Editing a minibinder against a ParB/Sulfiredoxin domain-containing protein

The target was a ParB/Sulfiredoxin domain-containing protein from unclassified Caudoviricetes, possibly a single domain of it.

Target sequence: MLDPLTIDPKELGFSWVDETGKYRCWMTERMNRYAERYLKPIVIEVDHDYAKHIFRACGIEQHRLLRITPQVIAQRPVLYVELGDGSHKLVDGNHRYLKASLLGWKDVPAYLFKKKLADDFELDIPPHMNEKCKQHIPSFSGIR

Starting binder sequence: MSDPQLFFEVMKKTVEIVKENPELSDETVIKKVEKAFDVKKILKKNGVKDPEKFFKILLFFIKSDDDDFKFKF

Co-folded model of the target and the binder:
């Protein structure tokens, strides 16, 4: 059995420990390629409470915020995943969402991955590997 | 200093004032930032249409009941 910790980091994307303590990971590069080819963007509301959470978790990274222009926000939809409980998670574009909030935008473009589709891009982490995977979460990818 | 860097410096100054003076009203914080920078010009050049709304949102982010927040640069 392959150790998930030996997976090429370039194949990993967004990682998050959910409220049940489960490590979750989506292959966001593949999701972006799929969405650009097969999905049409929708708009999602900018929730300033959610943006506050991003701000508090990530702080203000000068180099990322400097590179995110209004044009980038408008032209690069974020990745928005439906979870099993009907809630949603941003798995890509958290800094674009944060910047849009600071600019006073009411909504941003997004690609919606409904539960069944999102599951095709989620890594199947065996339960016994959960604690090892948690030790490798980058400090800025674990935004709730 | 470039326009995007000045946008960042406006945000940094705002955070510093609030952290050093947590009792100050939002209006007083904004006035102190406006004394240090040409805020309206900087914000408009960086895509902010409404400077008052920008500060309302930013101060909402900074002013939290969670005292564990640490500012990262």
């Amino acid at each position: 059995m392959l150790d998930p910790l030996t997976i090429d980091p370039k194949e990993l994307g967004f990682s998050w420990v959910d409220e049940t303590g489960k490590y979750r990971c989506w292959m966001t590069e593949r999701m972006n390629r799929y969405a650009e080819r097969y999905l049409k963007p929708i708009v999602i509301e900018v929730d300033h409470d959610y943006a506050k959470h991003i701000f508090r978790a990530c702080g203000i990274e000068q180099h990322r915020l400097l590179r995110i222009t209004p044009q980038v926000i408008a032209q690069r939809p974020v990745l928005y995943v439906e979870l099993g409980d009907g809630s949603h998670k941003l798995v890509d574009g958290n800094h674009r969402y944060l910047k849009a909030s600071l600019l006073g935008w009411k909504d941003v473009p997004a690609y919606l991955f409904k539960k069944k589709l999102a599951d095709d891009f989620e890594l199947d982490i065996p339960p016994h590997m959960n604690e090892k995977c948690k030790q490798h979460i980058p400090s800025f990818s674990g935004i709730r | 200093m470039s326009d995007p860097q000045l946008f960042f410096e406006v945000m940094k100054k705002t955070v510093e004032i609030v952290k050093e003076n947590p009792e100050l009203s939002d209006e007083t914080v904004i006035k102190k930032v406006e004394k240090a920078f040409d805020v309206k010009k900087i914000l408009k050049k960086n895509g902010v249409k409404d400077p008052e709304k920008f500060f309302k949102i930013l101060l909402f982010f900074i002013k939290s009941d969670d005292d564990d927040f640490k500012f990262k640069f």

Every structure and binding outcome described here was predicted by computation, and none was measured.

Design 1. With p.Lys53Ile + p.Phe54Leu + p.Phe60Asn, predicted affinity was far lower than for the starting binder. All three positions lay in binder helix 4. Lys53 had hydrogen-bonded to the backbone of target Gly104, Phe54 had rested on target Leu102, and Phe60 had covered target His48, Asp49 and Lys52. Losing a hydrogen-bond donor and two rings may have stripped too much from this helix, but the variant could not be placed reliably, and no single edit could be blamed.

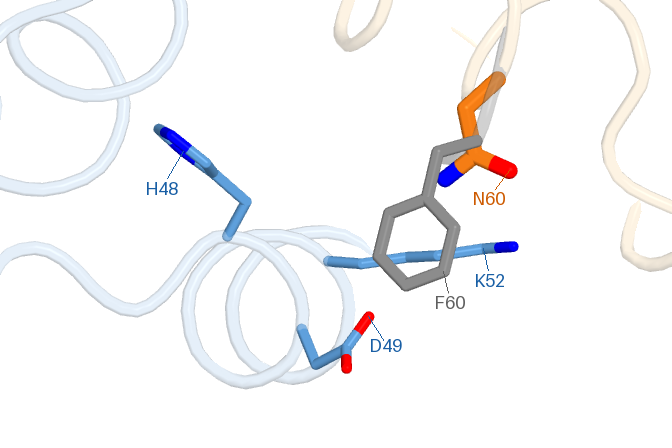
The p.Phe60Asn edit beside target His48, Asp49 and Lys52, with the old side chain gray, the new one orange and target residues blue. Dashes in these pictures mark polar contacts in a single prediction; the text goes by what most predictions agree on, which may be fewer bonds.

Design 2. The pair p.Gln5Lys + p.Phe60Trp brought a large predicted loss against the starting binder. Lys5, in helix 1, leaned on target Leu66, and Trp60 kept the same partners as phenylalanine. Elsewhere, binder Ser64 and Lys70 reached target Arg56, but binder Phe8 and Met11 left target Ile60, and binder Ile57 left target His48. The bulkier ring may have altered how the helices settled, at the cost of nonpolar contact.

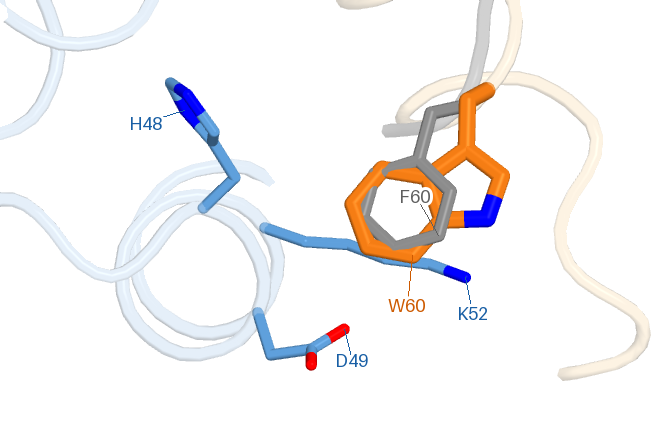
The p.Phe60Trp edit with target His48, Asp49 and Lys52.

Design 3. A binder carrying p.Phe54Met + p.Lys72Ile was predicted to bind much more weakly, and the starting binder remained the running best. Flexible methionine replaced the ring that had met target Leu102, while isoleucine removed a charge from the C-terminal loop, where Lys72 had only grazed target Gly59 and Ile60. No dependable pose emerged. Phe54 was a plausible suspect, having also changed in design 1, but it was never edited alone.

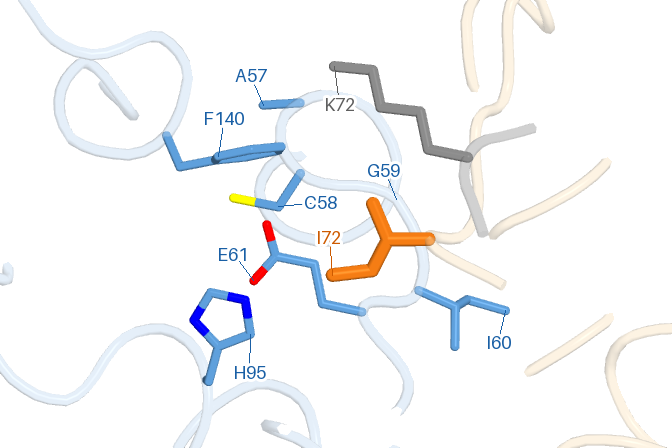
The p.Lys72Ile edit near target Gly59, Ile60 and Phe140, with the variant overlaid on the earlier pose.

Design 4. The modelled interaction got weaker with p.Val48Ile + p.Phe60Asn, so neither edit was kept. The longer Ile48, in a binder loop, made fuller contact with target Leu103. Asn60 formed a backbone hydrogen bond to target Lys52 but gave up the ring's broad coverage. As in design 2, the binder gained contacts with target Arg56 and lost those of Phe8 and Met11 with target Ile60; binder Lys53 also drew away from target Gly104. The lost surface apparently outweighed the additions.

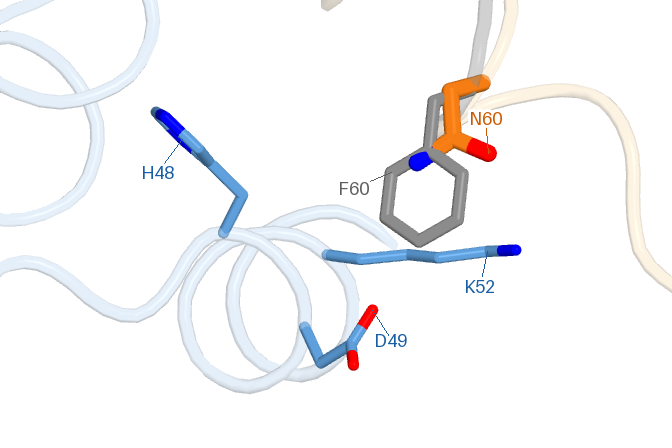
The p.Phe60Asn edit shown against target His48, Asp49 and Lys52.

Design 5. Combining p.Asp3Tyr + p.Asp68Ser + p.Lys72Arg produced a predicted gain, and this became the running best. Binder positions 3, in helix 1, and 68, in the terminal loop, had no lasting target contact before or after. Arg72 reached target Phe140, an aromatic partner that can suit arginine's flat, charged end. That contact may have helped, as may the removal of two negative charges, but the contributions could not be separated.

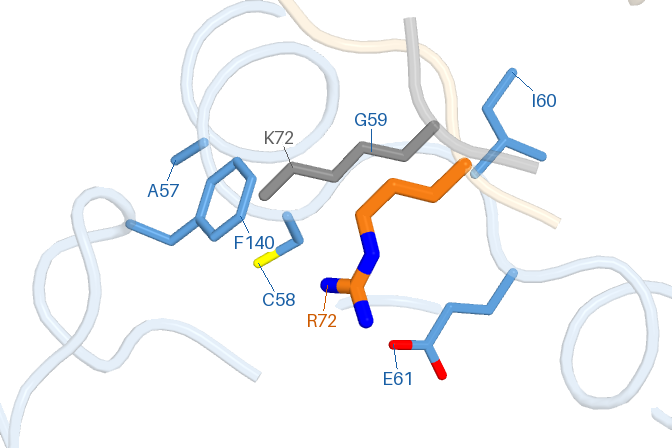
The p.Lys72Arg edit among target Gly59, Ile60, Glu61 and Phe140.

Design 6. On its own, p.Phe61Leu made a poorer predicted binder than design 5. From helix 4, Phe61 had occupied a largely nonpolar site formed by target Ala51, Lys52, Phe55, Leu98 and Leu102, with a backbone hydrogen bond to target Arg56. Leucine lost Leu98 and that bond, and binder Leu58 parted from target Phe55. The site seemed to need the reach of a ring as well as hydrophobicity.

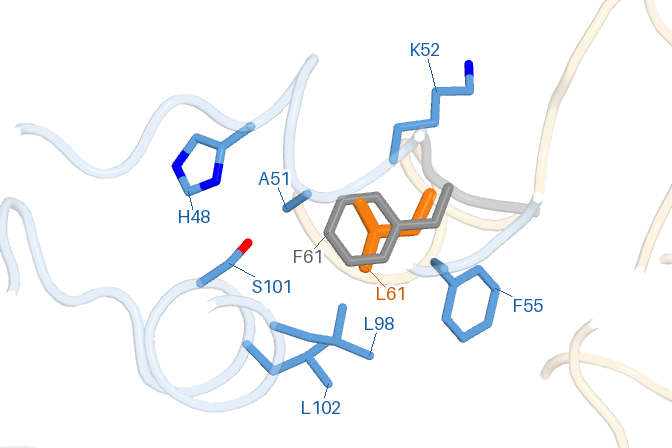
The p.Phe61Leu edit amid target Ala51, Lys52, Phe55, Leu98 and Leu102.

Design 7. For p.Phe60Leu + p.Phe69Tyr + p.Lys70Asn, predicted affinity was lower than for the running best. Leu60 still touched target Lys52 but lost the hydrogen bond to it, along with contact with target His48 and Asp49. In the terminal loop, Tyr69 kept target Arg56 but lost target Phe55, while position 70 stayed marginal. Thinner coverage at two places offered a likely explanation.

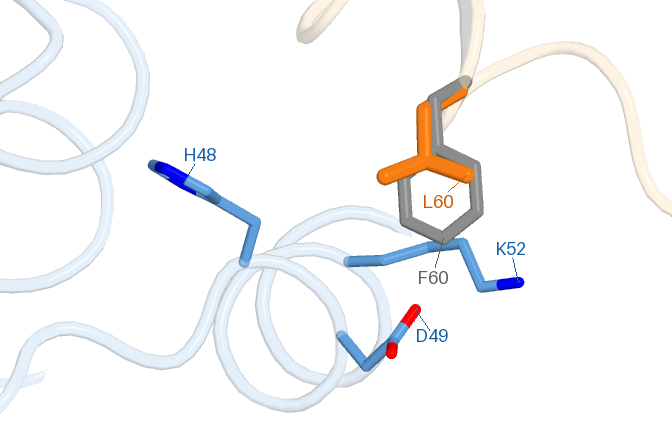
The p.Phe60Leu edit next to target His48, Asp49 and Lys52.

Design 8. The single edit p.Phe61Asn caused a large predicted loss relative to design 5. The binder adopted a different pose, in which Asn61 hydrogen-bonded to the backbone of target Leu66 and lay against target Pro70. A small polar amide was probably a poor substitute in the nonpolar site, and its new bond did not compensate for leaving it.

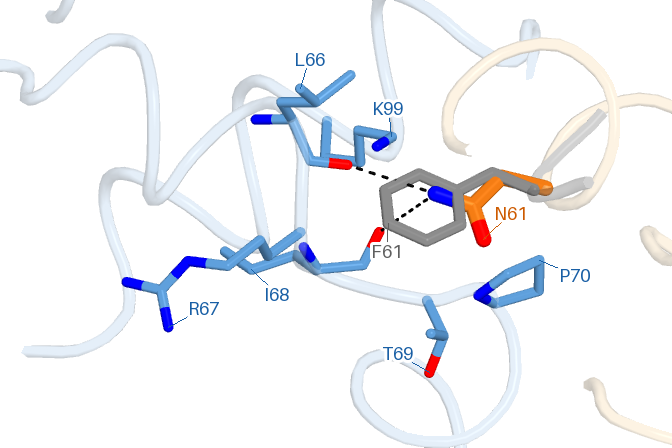
The p.Phe61Asn edit near target Leu66 and Pro70, with the earlier binder overlaid on the new pose.

Design 9. With p.Gln5Asp + p.Lys63Glu + p.Arg72Leu, the modelled interaction became far weaker, and design 5 stayed the running best. Binder Asp5 and Glu63 only brushed target Leu66 and Lys52, respectively, and Leu72 lost target Phe140. The pose shifted, separating binder Met11 and Phe54 from target Leu102, and binder Leu58 from target Phe55. All three edits made the binder more negative, which may have disturbed its placement.

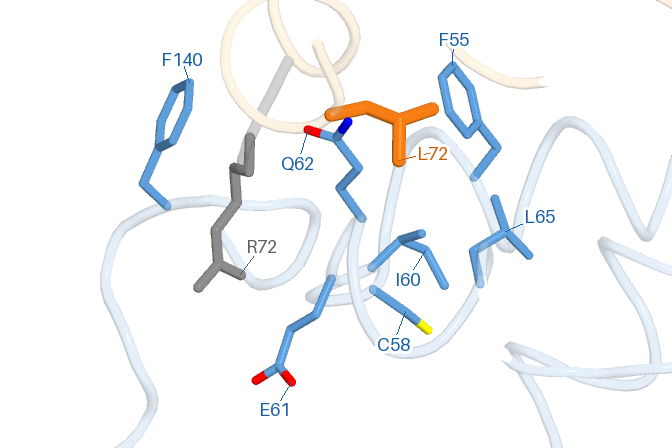
The p.Arg72Leu edit with target Ile60, Gln62 and Phe140.

Design 10. Predicted affinity was essentially unchanged by p.Phe8Tyr + p.Phe71His + p.Arg72Gln, and the edits were not carried forward. In helix 1, Tyr8 added target Ile60 and Leu65 to the existing contact with Gln62. His71 lost the hold phenylalanine had on target Ile60, while Gln72 exchanged target Phe140 for hydrogen bonds to the backbone of target Arg56 and Gly59. Gains and losses may have cancelled.

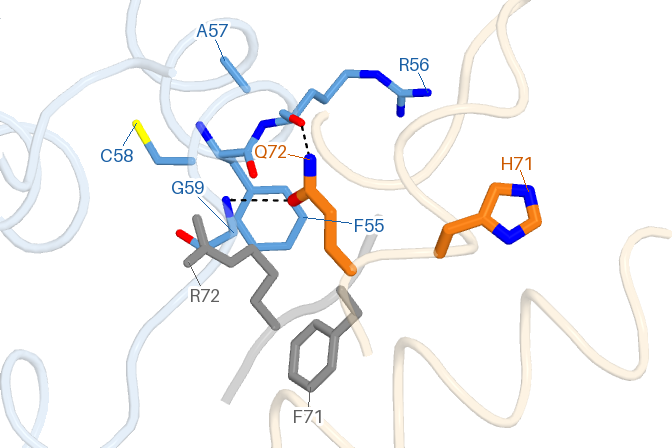
The p.Arg72Gln and p.Phe71His edits near target Phe55, Arg56 and Gly59, with the earlier binder overlaid on the new pose.

Design 11. The p.Phe61Gln variant was predicted to bind more weakly than design 5. The binder again took a different pose, with Gln61 against target Pro70 and hydrogen-bonded to target Lys99 and the Leu66 backbone. The extra bond might explain why the loss was milder than with asparagine, but neither amide replaced the ring in its original site.

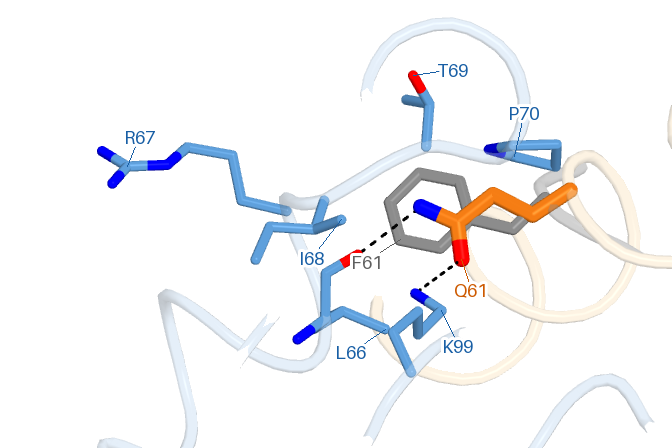
The p.Phe61Gln edit near target Leu66, Pro70 and Lys99, with the earlier binder overlaid on the new pose.

Design 12. The pair p.Phe60His + p.Arg72Lys gave a better predicted binder than design 5 and became the running best. His60 retained the contact and backbone hydrogen bond with target Lys52, and added a hydrogen bond to target Asp49. A compact, polar ring plausibly suited this charged patch, although the edit was not tested alone. The restored Lys72 had no stable partner, so arginine's contact with target Phe140 was dispensable here.

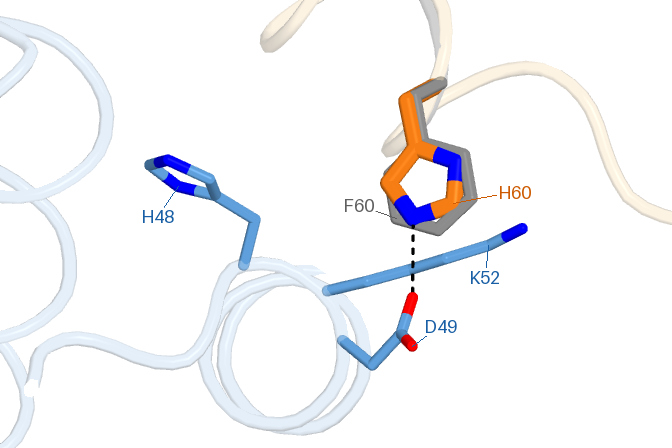
The p.Phe60His edit beside target His48, Asp49 and Lys52.

Design 13. Applied alone, p.Phe8Tyr left predicted affinity about level with design 12 and was not kept. Tyr8 stayed against target Gln62 but lost target Leu66, which binder Pro4 picked up. The added hydroxyl made no hydrogen bond to the target, so it seemed to offer little.

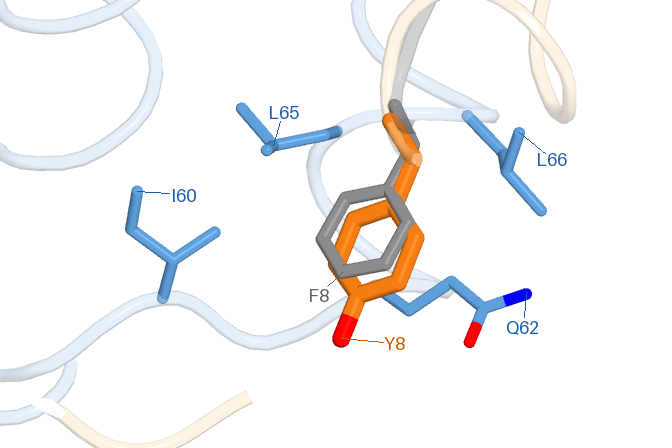
The p.Phe8Tyr edit with target Ile60, Gln62, Leu65 and Leu66.

Design 14. A large predicted loss followed p.Leu58Gln, leaving design 12 as the running best. Leu58, in helix 4, had made a hydrophobic contact with target Leu102, and with glutamine the binding arrangement became uncertain. Burying an amide against leucine would cost its hydrogen bonds to water, a likely reason for the drop.

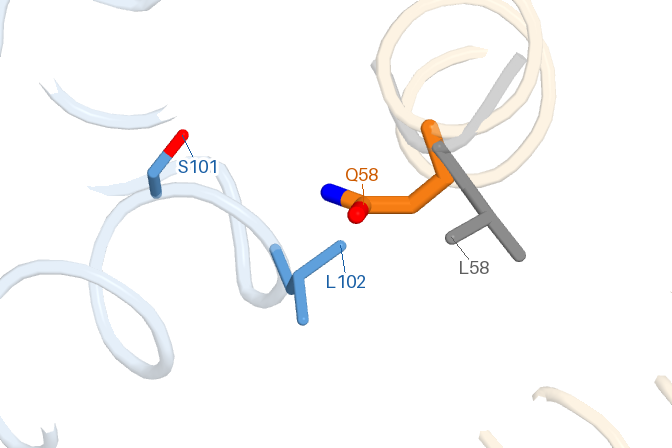
The p.Leu58Gln edit beside target Ser101 and Leu102, with the variant overlaid on the earlier pose.

Design 15. With p.Phe8Leu, the binder was predicted to bind more tightly than design 12, making it the running best. Leu8 kept target Gln62 and Leu66 and added Leu65, which binder Phe73 now reached too. Binder Asp66 and Phe69 lost their contacts with target Arg56. The smaller, branched side chain seemed to nestle between the target's leucines better than either aromatic ring had.

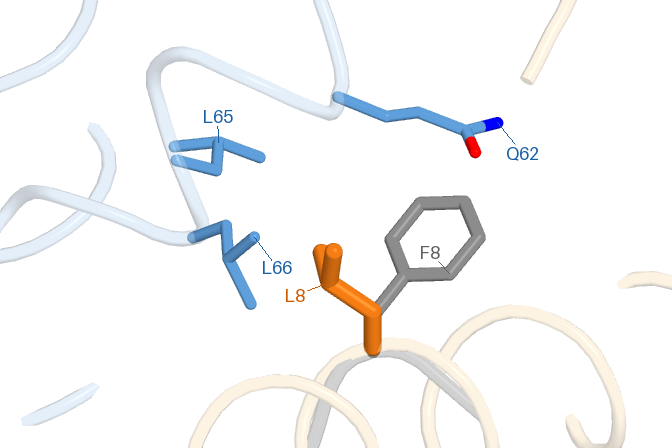
The p.Phe8Leu edit among target Gln62, Leu65 and Leu66.

Design 16. After p.Phe61Val, predicted affinity was far lower than for design 15, and no trustworthy pose was found. Valine was nonpolar but shorter even than leucine, and probably left much of the site between target Phe55, Leu98 and Leu102 empty. Branching close to the backbone may also have strained helix 4.

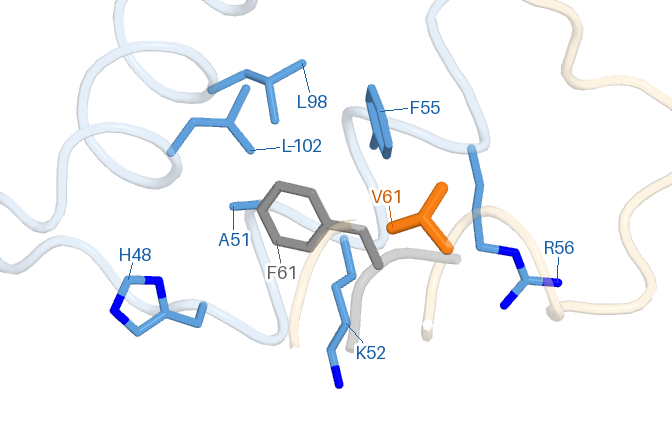
The p.Phe61Val edit with target Ala51, Lys52, Phe55, Leu98 and Leu102.

Design 17. The combination p.Gln5Glu + p.His60Lys + p.Phe61Val made a much poorer predicted binder than the running best. Binder Gln5 had touched target Leu66, and His60 had hydrogen-bonded to target Asp49. Lysine could in principle have paired with that aspartate, but the complex could not be modelled with confidence. Because Val61 alone had produced a similarly large loss, little could be learned about the other two edits.

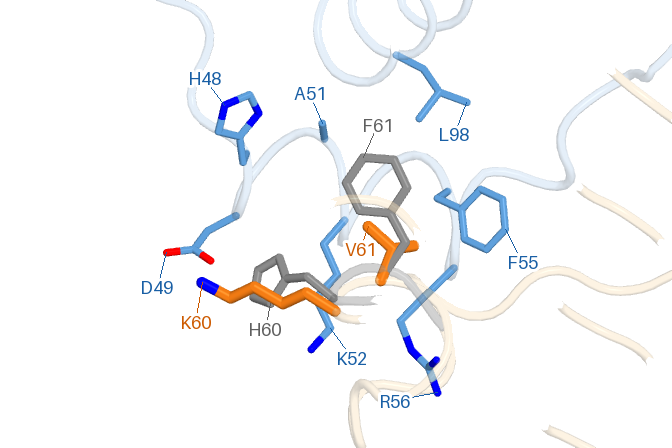
The p.Phe61Val and p.His60Lys edits near target Asp49, Lys52 and Phe55, with the variant overlaid on the earlier pose.

Design 15 was the overall best, a far better predicted binder than the start, with a confidently modelled interface. Its net edits were p.Asp3Tyr + p.Phe8Leu + p.Phe60His + p.Asp68Ser, position 72 having returned to lysine.

Final binder sequence: MSYPQLFLEVMKKTVEIVKENPELSDETVIKKVEKAFDVKKILKKNGVKDPEKFFKILLHFIKSDDDSFKFKF

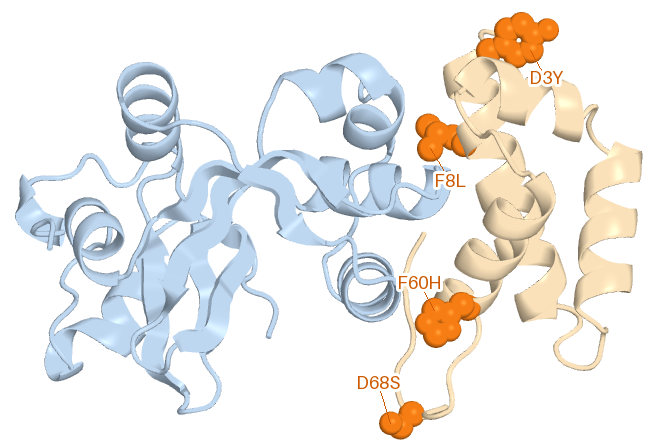
The whole final complex, with the target pale blue, the binder pale orange and side chains that differ from the start as orange spheres.

For this target, the predictions favored a hydrophobic face on binder helix 4. Position 61 called for a large aromatic side chain reaching target Phe55, Leu98 and Leu102, since every smaller or polar replacement lowered predicted affinity. Position 58 favored nonpolar leucine against target Leu102, which binder Met11, Phe54 and Ile57 also surrounded. At the charged edge, histidine at position 60 appeared to suit target Asp49 and Lys52, though that evidence came from a paired edit.

In helix 1, the predictions favored leucine over an aromatic ring at position 8, facing target Gln62, Leu65 and Leu66. Binder Phe71 and Phe73 added cover over target Phe55, while position 72 needed no fixed partner. The clearest things to avoid were shrinking Phe61 and putting an amide at position 58 or 61. Replacing Phe54, or putting asparagine, leucine or tryptophan at position 60, also accompanied predicted losses, but only alongside other edits.